Side-chain swaps in a nanobody against a putative alkylhydroperoxidase

The surface this nanobody covers is mostly helical, with a short loop joining two of the helices. It offers small nonpolar side chains, several charged ones and exposed backbone groups. It belongs to a putative alkylhydroperoxidase from Actinomycetes, and the sequence used may be a single domain of that protein.

Target sequence: MARIALRDPATMTPRERELYDLFPINLVRAMLVADPDITEAFLRQGNALQNAALSPALRELTILRVAALTGCDYERHHHEPRAKQVGVPDQDIAAATTGDLSALDPTQAALLRYAEECVTQQKADAATFEAARAALGEEGTAIATMLIGHYVLNAIFAENLEVDVDQRPPDWSAADNTGRARREER

Starting nanobody (VHH) sequence: EVQLQASGGGFVQPGGSLRLSCAASGYTAGIVVMGWFRQAPGKEREFVSAIRTVLRVKTYYADSVKGRFTISRDNSKNTVYLQMNSLRAEDTATYYCAPLFSLYGVAEVEDYSYWGQGTQVTVSS

The predicted pose of the binder on its target:
């Protein structure tokens, strides 16, 4: 029940089609209504975050926690299967969604508490920030902070435009191949 | 970690009013909704009302209370209020407040895992 008409794949310009084919999901159809350059920049940032130094488990748990805090069914629909694919146990996936962080290991709990405060307070309390920095290091904390912001942006966009969830979960193999697998082939 | 204090219950005649409050303390940063539920003797706990505690105010009401009950919040005190007007005998129950750490399942009792002590509301002639 989108609030705006999404780009129809059948009528896309060649530039729009090229971008859509990189990740053919309804979110991209919605972003293309705004601008192809904006869409490309978004896809590049998303791909960089998928391949950043933060472990896949920490990444996906953080995304799921942000989705729950913002009520973003679109993100949940895409990232629950992704979390399972990268080996996150079902009980940890549930913990990220419900906010019962006591079941998570200390690093996961520190990061998700940091995510909660970033989302609900905009600025995390000093003790929460320090726990995240101690657990992740400075590079990991900076990556995590960017990740949190990226998925808040996603939630604002998807929820306000009422972007319908895709009929099938997305195929993440293209993102995985573009990053690590292709570099290793060379 | 989170602690909840519900209050404001009492005895009231049909058509009367009561105001319930629920104060949250301890760790509250993950809370995004505060909900009110009620349980009459021999019945299951049921949804009454909820309010989003972050971002823009958004309120939720069970059909049975819509138009009679008003939920509000004071985030500076981490407190939500339930103004109950035009009370009826069927509103008699123990009223519970609970925090929700997700915007999913706002009206679903099974999605709330932390419960405070209830406060008794009795509507009787």
């Amino acid at each position: 029940m989108a609030r705006i008409a999404l780009r129809d794949p059948a009528t896309m310009t060649p530039r729009e089609r090229e971008l859509y084919d990189l990740f053919p999901i309804n979110l991209v159809r919605a972003m293309l209504v705004a601008d192809p350059d904006i869409t490309e920049a978004f896809l590049r940032q998303g791909n960089a975050l998928q391949n950043a130094a933060l472990s896949p488990a920490l990444r996906e748990l953080t995304i799921l926690r942000v989705a729950a805090l913002t009520g973003c069914d679109y993100e949940r629909h895409h990232h629950e299967p992704r979390a399972k694919q990268v080996g996150v146990p079902d009980q940890d996936i549930a913990a990220a969604t419900t906010g019962d962080l006591s079941a998570l290991d200390p690093t996961q709990a520190a990061l998700l508490r940091y995510a909660e405060e970033c989302v609900t307070q905009q600025k995390a309390d000093a003790a929460t920030f320090e726990a995240a920095r101690a657990a992740l290091g400075e590079e990991g904390t900076a990556i995590a902070t960017m990740l949190i912001g990226h998925y808040v942006l996603n939630a604002i966009f998807a929820e306000n435009l009422e972007v319908d969830v895709d009929q099938r979960p997305p195929d993440w193999s293209a993102a995985d191949n573009t990053g690590r697998a292709r570099r290793e082939e060379r | 970690e989170v602690q909840l204090q519900a209050s404001g219950g009492g005895f009231v005649q049909p058509g009367g009013s009561l105001r319930l409050s629920c104060a949250a303390s301890g760790y509250t940063a993950g809370i995004v909704v505060m909900g009110w539920f009620r349980q009459a003797p021999g019945k299951e706990r049921e949804f009454v009302s909820a309010i989003r505690t972050v971002l823009r105010v958004k309120t939720y009401y069970a059909d049975s209370v819509k138009g009679r009950f008003t939920i509000s919040r004071d985030n500076s005190k981490n407190t939500v209020y339930l103004q109950m007007n035009s009370l009826r005998a069927e509103d008699t129950a123990t009223y519970y407040c609970a925090p929700l750490f997700s915007l999913y399942g706002v009206a679903e009792v099974e999605d709330y895992s932390y419960w405070g002590q209830g406060t008794q509301v009795t509507v009787s002639s």

All structures here are computed, and so is every verdict on whether a swap strengthens, weakens or maintains binding. Residues are numbered sequentially along each chain, with no antibody numbering scheme. Each mutant is built on and compared with the baseline, the best design so far.

At the start, in the binder's CDR1, Tyr27 rests against target Arg113 and hydrogen-bonds to Glu116. Binder Ala29 touches target Glu117 and makes a backbone hydrogen bond to Thr120, while binder Val32 meets target Leu69. In CDR2, Val54 leans on target Thr120. In CDR3, the backbone of Phe101 bonds to target Arg65, and residues 102 to 104 lie along the target's helix end and loop around Ala68 and Gly71.

The first mutant combines Ser102→Met and Tyr104→Thr in CDR3 and is predicted to diminish binding sharply. In the baseline, Ser102 sits against target Ala68. Tyr104 hydrogen-bonds to the backbone of target Ala67 and Cys72 and lies against both, along with Ala68, Gly71, Asp73, Arg76 and Thr97. The mutant cannot be placed reliably on the target. Threonine is probably too short to cover the tyrosine's site, and methionine may crowd Ala68, but the two effects cannot be separated.

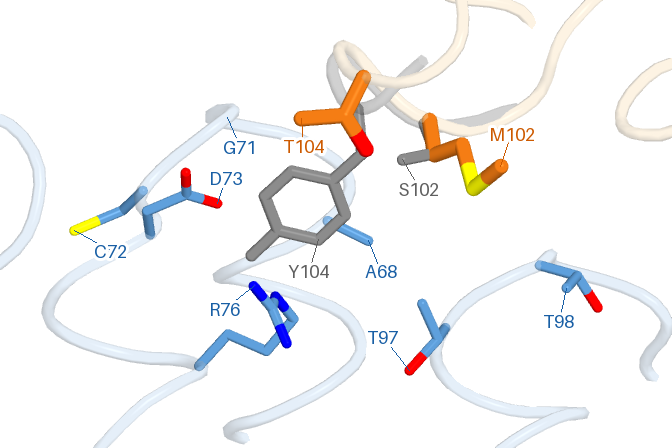
Ser102→Met and Tyr104→Thr near target Ala68, Gly71, Arg76 and Thr97, with old side chains in gray, new ones in orange and target residues in blue. Here and below, any dashes link polar atoms that lie close in one sampled model; only those that persist from model to model count as bonds in the text.

Tyr104→Phe, on its own, is predicted to be neutral. Removing the hydroxyl costs the hydrogen bonds to the target backbone and the contact with Thr97, but the ring still lies against Ala67, Ala68, Gly71, Cys72, Asp73 and Arg76. This suggests that the ring's broad, flat surface matters more than the hydrogen bonds. With no gain, the baseline keeps tyrosine.

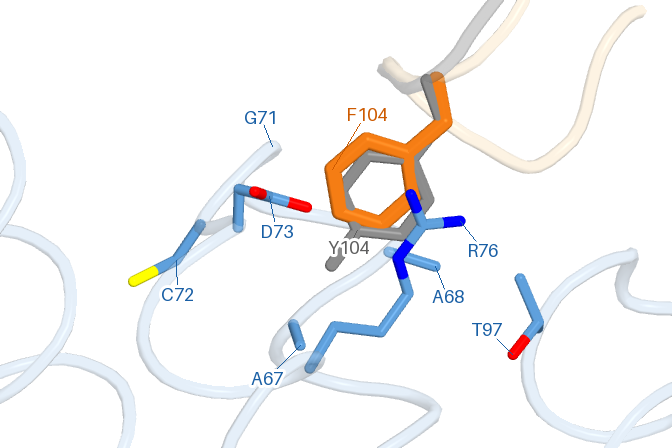
Tyr104→Phe among target Ala67, Gly71, Cys72, Asp73 and Arg76.

With Phe101→Leu and Ser102→Leu together, the nanobody is less likely to bind, by the model. No trustworthy complex emerges, so the new contacts are unknown. Phe101 bonds to target Arg65 through its backbone, which leucine could also do, whereas a leucine at 102 puts a branched side chain where a small serine meets target Ala68. Crowding there is plausible but unproven, and neither swap is kept.

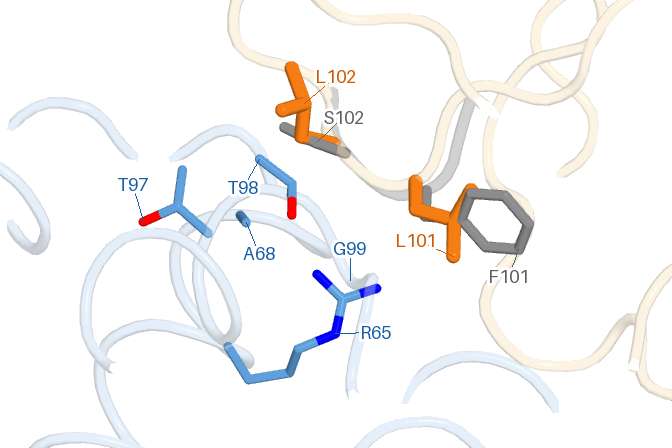
Phe101→Leu and Ser102→Leu beside target Arg65, Ala68 and Thr97.

The single swap Tyr104→Glu is predicted to be strongly deleterious. The model no longer settles on a binding arrangement. Target Arg76 might look like a partner for a carboxylate, but the site also holds Asp73 and backbone carbonyls, which are poor neighbours for a negative charge. Glutamate also lacks the ring that phenylalanine preserves, and either drawback could account for the loss. Tyrosine stays.

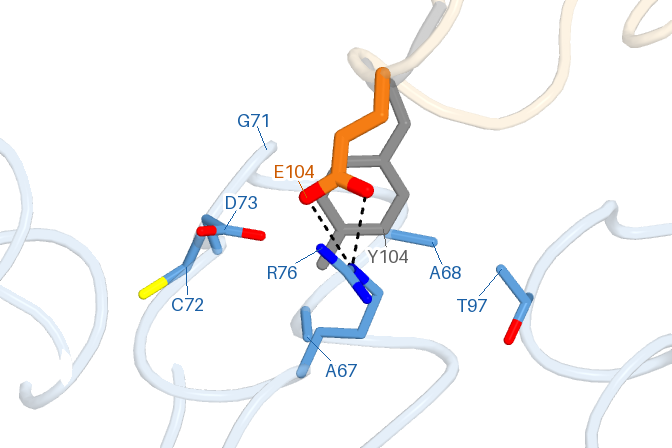
Tyr104→Glu with target Cys72, Asp73 and Arg76 nearby.

Pairing Leu103→Asn with Tyr104→Ile is predicted to be severely damaging. Baseline Leu103 makes a backbone-to-backbone hydrogen bond with target Ala68, and it touches Leu69, Thr70 and Gly71. The mutant's position on the target is too uncertain to read contacts from. Isoleucine is hydrophobic but branched and shorter than an aromatic side chain, so it may fill the site at 104 poorly. The asparagine's share is unknown, and the baseline is unchanged.

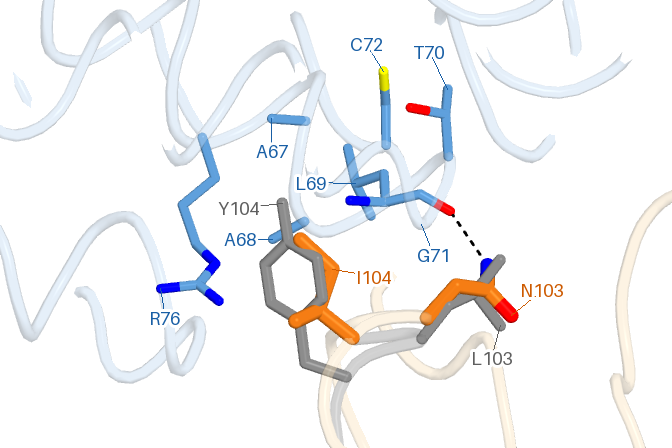
Leu103→Asn and Tyr104→Ile along target Ala68, Leu69, Thr70 and Gly71.

The next mutant carries Arg56→Tyr in CDR2 and Leu103→Gly in CDR3, and is predicted to boost binding greatly. Arg56 has no persistent partner on the target, whereas Tyr56 hydrogen-bonds to Glu159. Gly103 gives up the leucine's contacts with target Leu69, Thr70 and Gly71 but keeps the backbone bond to Ala68. Meanwhile, binder Arg52 gains a hydrogen bond to the backbone of target Thr70, and binder Leu55 settles against Thr70 and Ile156. One reading is that removing the leucine makes room for CDR2 around Thr70, while the tyrosine secures that loop's other side. Neither swap is tested alone, so they share the credit, and both enter the baseline.

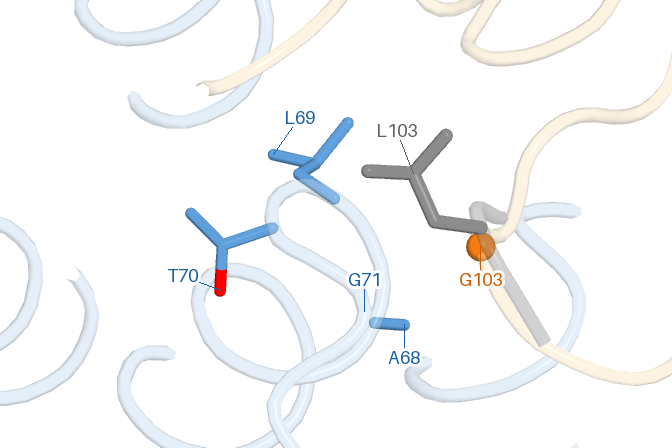
Leu103→Gly next to target Ala68, Leu69, Thr70 and Gly71.

Ala29→Gly in CDR1 with Ala107→Leu in CDR3 is predicted to be tolerated, with about the same result as the baseline. Gly29 keeps the backbone hydrogen bond to target Thr120 but, lacking a methyl group, loses the contact with Glu117. Position 107 makes no lasting contact with the target as either alanine or leucine. The pair is not carried forward.

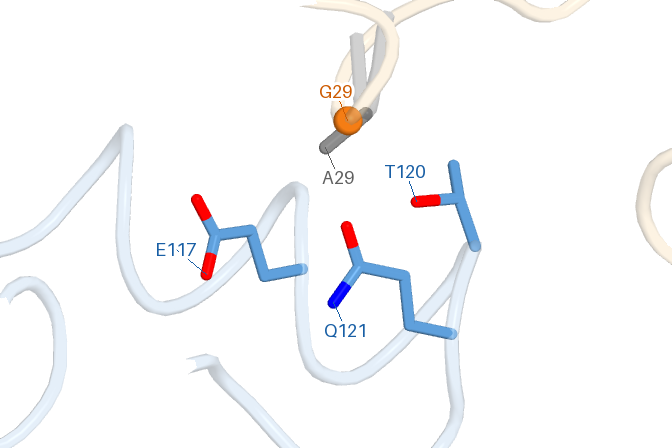
Ala29→Gly near target Glu117, Thr120 and Gln121.

Two CDR2 swaps, Arg52→Thr and Leu55→Tyr, leave the nanobody far less likely to bind, by the model. Thr52 loses the arginine's hydrogen bond to the backbone of target Thr70, presumably for lack of reach. Baseline Leu55 nestles among target Thr70, Ala155, Ile156 and Glu159. Of these, Tyr55 retains only Thr70, instead touching Val119 and Val152 and bonding to the Val119 backbone. Binder Ser102 gains contact with target Ala68, but binder Tyr56 loses its bond to Glu159. The new contacts appear to be a poor trade for the old CDR2 fit, and both swaps are dropped.

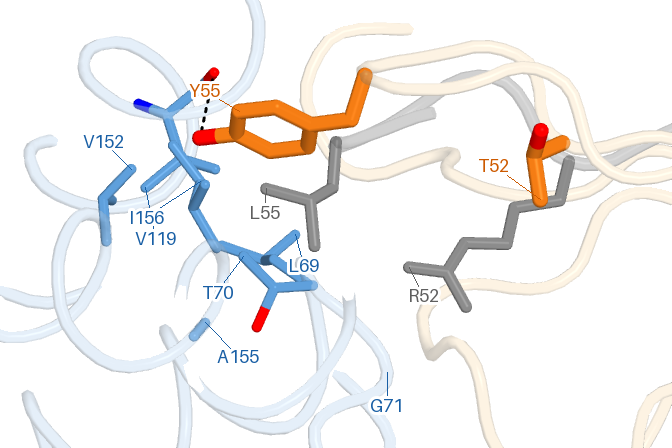
Arg52→Thr and Leu55→Tyr near target Thr70, Val119, Val152, Ala155 and Ile156.

A mutant with Tyr56→Leu and Tyr104→Leu is predicted to be highly deleterious. Leu56 has no hydroxyl to offer target Glu159 and finds no other stable partner, and the neighbouring binder Leu55 also loses touch with Glu159. Leu104 reaches only target Gly71, Asp73 and Arg76, giving up the backbone hydrogen bonds and the contacts with Ala67, Ala68, Cys72 and Thr97. Hydrophobic character alone seems insufficient, though the loss cannot be divided between the two sites. Both tyrosines remain in the baseline.

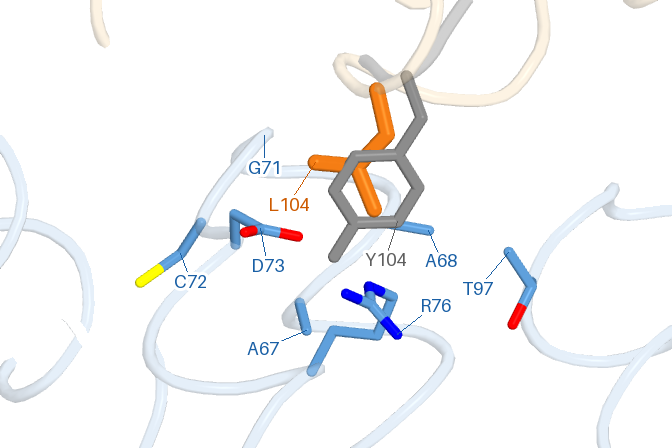
Tyr104→Leu with target Ala67, Gly71, Asp73 and Arg76.

Gly30→Ala in CDR1 with Tyr104→Gly in CDR3 is predicted to diminish binding by a wide margin. Baseline Gly30 only grazes target Arg65, Leu69 and Glu116, while Tyr104 covers the site around the target loop. The mutant yields no dependable model of the complex. Removing the whole ring is the likelier cause, given the other results at 104, so little can be said about alanine at 30. The baseline stands.

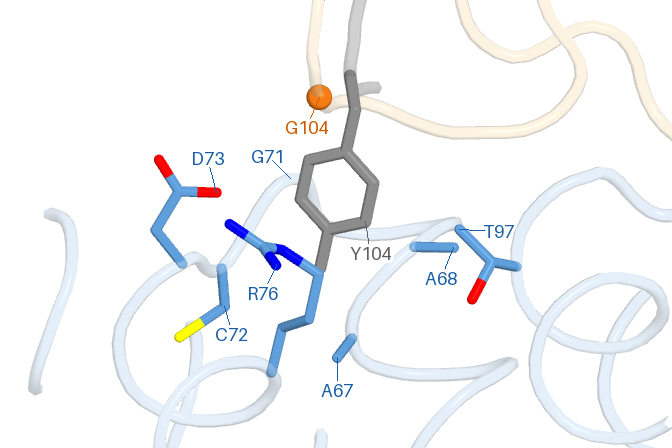
Tyr104→Gly at the site formed by target Ala67, Ala68, Gly71, Cys72 and Arg76.

Within CDR1, Gly30→His together with Val32→Ala is predicted to be advantageous. His30 lies against target Glu116, turning a marginal contact into a steady one, and the smaller Ala32 still touches target Leu69. Binder Tyr27 adds a contact with target Glu117, and binder Val54 adds one with Thr70. A polar ring is a reasonable neighbour for a glutamate, and trimming position 32 may let the loop sit closer, although neither effect is isolated. This mutant becomes the baseline.

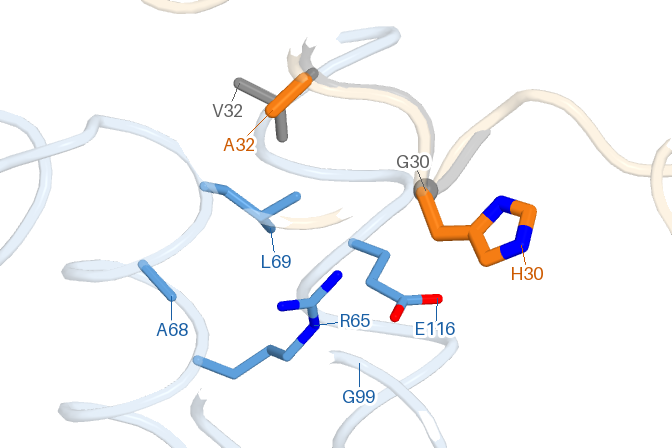
Gly30→His and Val32→Ala near target Arg65, Leu69 and Glu116.

Ala29→Gly, now alone, is predicted to be very damaging. Baseline Ala29 touches target Glu117 and bonds through its backbone to Thr120, and with glycine the model finds no convincing placement. The same swap was tolerated earlier, but that mutant also carried Leu107 and still had Gly30 and Val32. Perhaps the revised CDR1 copes less well with glycine's flexibility, though the contacts do not explain the difference. Alanine is retained.

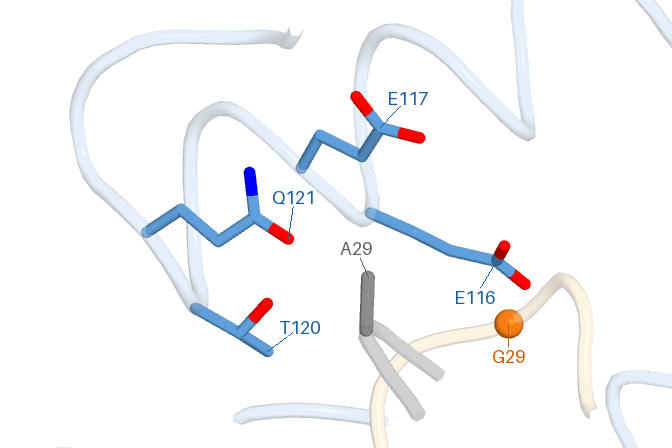
Ala29→Gly, laid onto the earlier design's pose, beside target Glu116, Glu117 and Thr120.

Tyr27→Glu in CDR1 plus Ser102→Lys in CDR3 makes a design that is much less likely to bind, by the model. Baseline Tyr27 lies against target Arg113 and Glu117 and hydrogen-bonds to Glu116, while Ser102 only brushes target Ala68 and Thr97. The mutant's binding geometry is unresolved. A glutamate at 27 could pair with Arg113, but it loses the ring and brings negative charge close to the target's glutamates. Lysine may also be too long for position 102. Either could be responsible, and neither is kept.

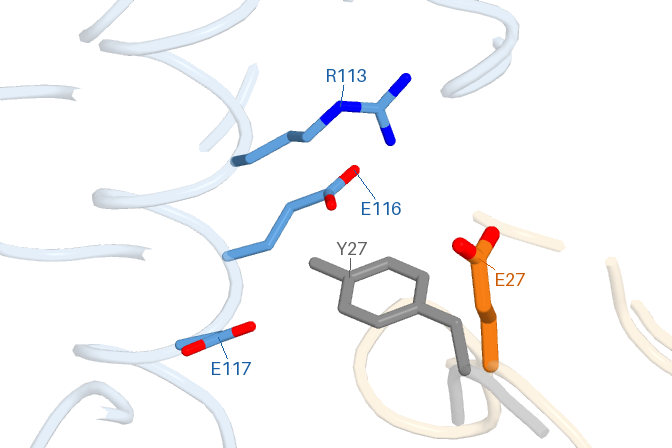
Tyr27→Glu facing target Arg113, Glu116 and Glu117.

Phe101→Gly, a single swap in CDR3, is predicted to be beneficial. The phenylalanine's steady contact is its backbone hydrogen bond to target Arg65, and glycine preserves it. Binder His30 now makes its own backbone bond to Arg65. The ring apparently contributes little, and removing it may give CDR1 room to approach or let CDR3 relax. The earlier leucine here came with a second swap, so it says little about size at 101. Gly101 joins the baseline.

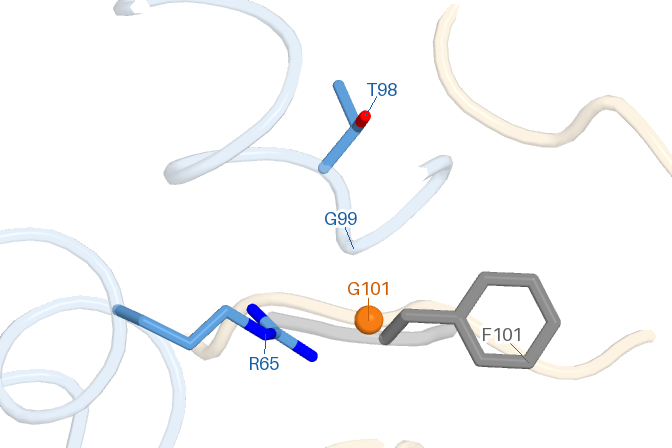
Phe101→Gly near target Arg65, Thr98 and Gly99.

Ala29→Pro in CDR1 is predicted to diminish binding. Pro29 keeps the contact with target Glu117 and the backbone bond to Thr120, and it also touches Gln121. Elsewhere, binder Ser102 loses contact with target Ala68. The local contacts do not account for the decline, though proline's rigid backbone may shift how the nanobody sits. The baseline keeps alanine.

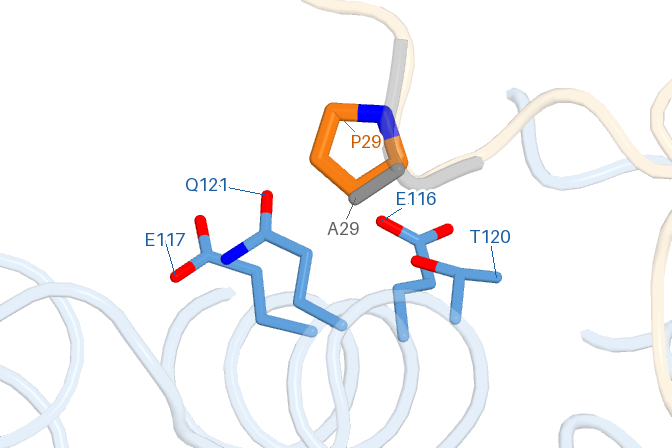
Ala29→Pro against target Glu117, Thr120 and Gln121.

The best design overall is the baseline carrying Gly30→His, Val32→Ala, Arg56→Tyr, Phe101→Gly and Leu103→Gly. It is predicted to bind far better than the starting nanobody, and its interface is modelled with confidence.

Final nanobody sequence: EVQLQASGGGFVQPGGSLRLSCAASGYTAHIAVMGWFRQAPGKEREFVSAIRTVLYVKTYYADSVKGRFTISRDNSKNTVYLQMNSLRAEDTATYYCAPLGSGYGVAEVEDYSYWGQGTQVTVSS

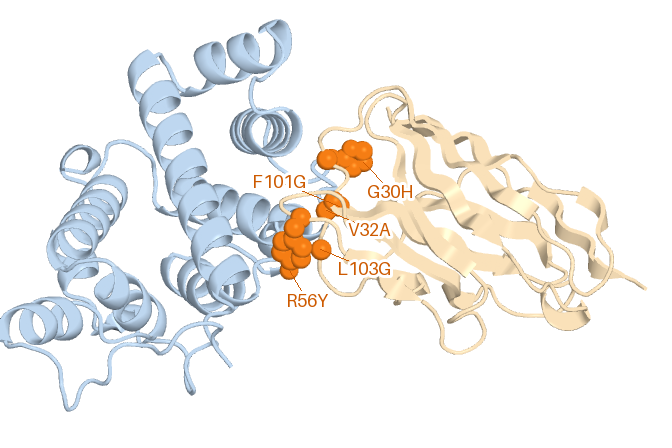
The whole final complex, with the target in pale blue, the binder in pale orange and the side chains that differ from the start as orange spheres.

Against this target, the predictions favor an aromatic ring at binder position 104, lying across the site around Gly71, Cys72 and Arg76. Tyrosine and phenylalanine both serve, while every mutant lacking the ring fares much worse. The preceding CDR3 residues do best when small: Gly101 and Gly103 bond to target Arg65 and Ala68 through their backbones, and Ser102 fits against Ala68 and Thr97. Longer side chains at 102 appear only in losing pairs, so they merit caution.

In CDR2, the predictions favor the long hydrogen-bond donor Arg52 for the target's Thr70 backbone, the aliphatic Leu55 against Ala155 and Ile156, and Tyr56 with its hydroxyl for Glu159. In CDR1, they favor Tyr27 and His30 around target Glu116, a small Ala32 against Leu69, and Ala29 beside Glu117 and Thr120. Support for most of these comes from paired swaps and applies to the combinations. The choices to avoid are a non-aromatic residue at 104, proline at 29 or glycine there in the revised CDR1, and probably a negative charge at 27, where the target's glutamates flank its arginine.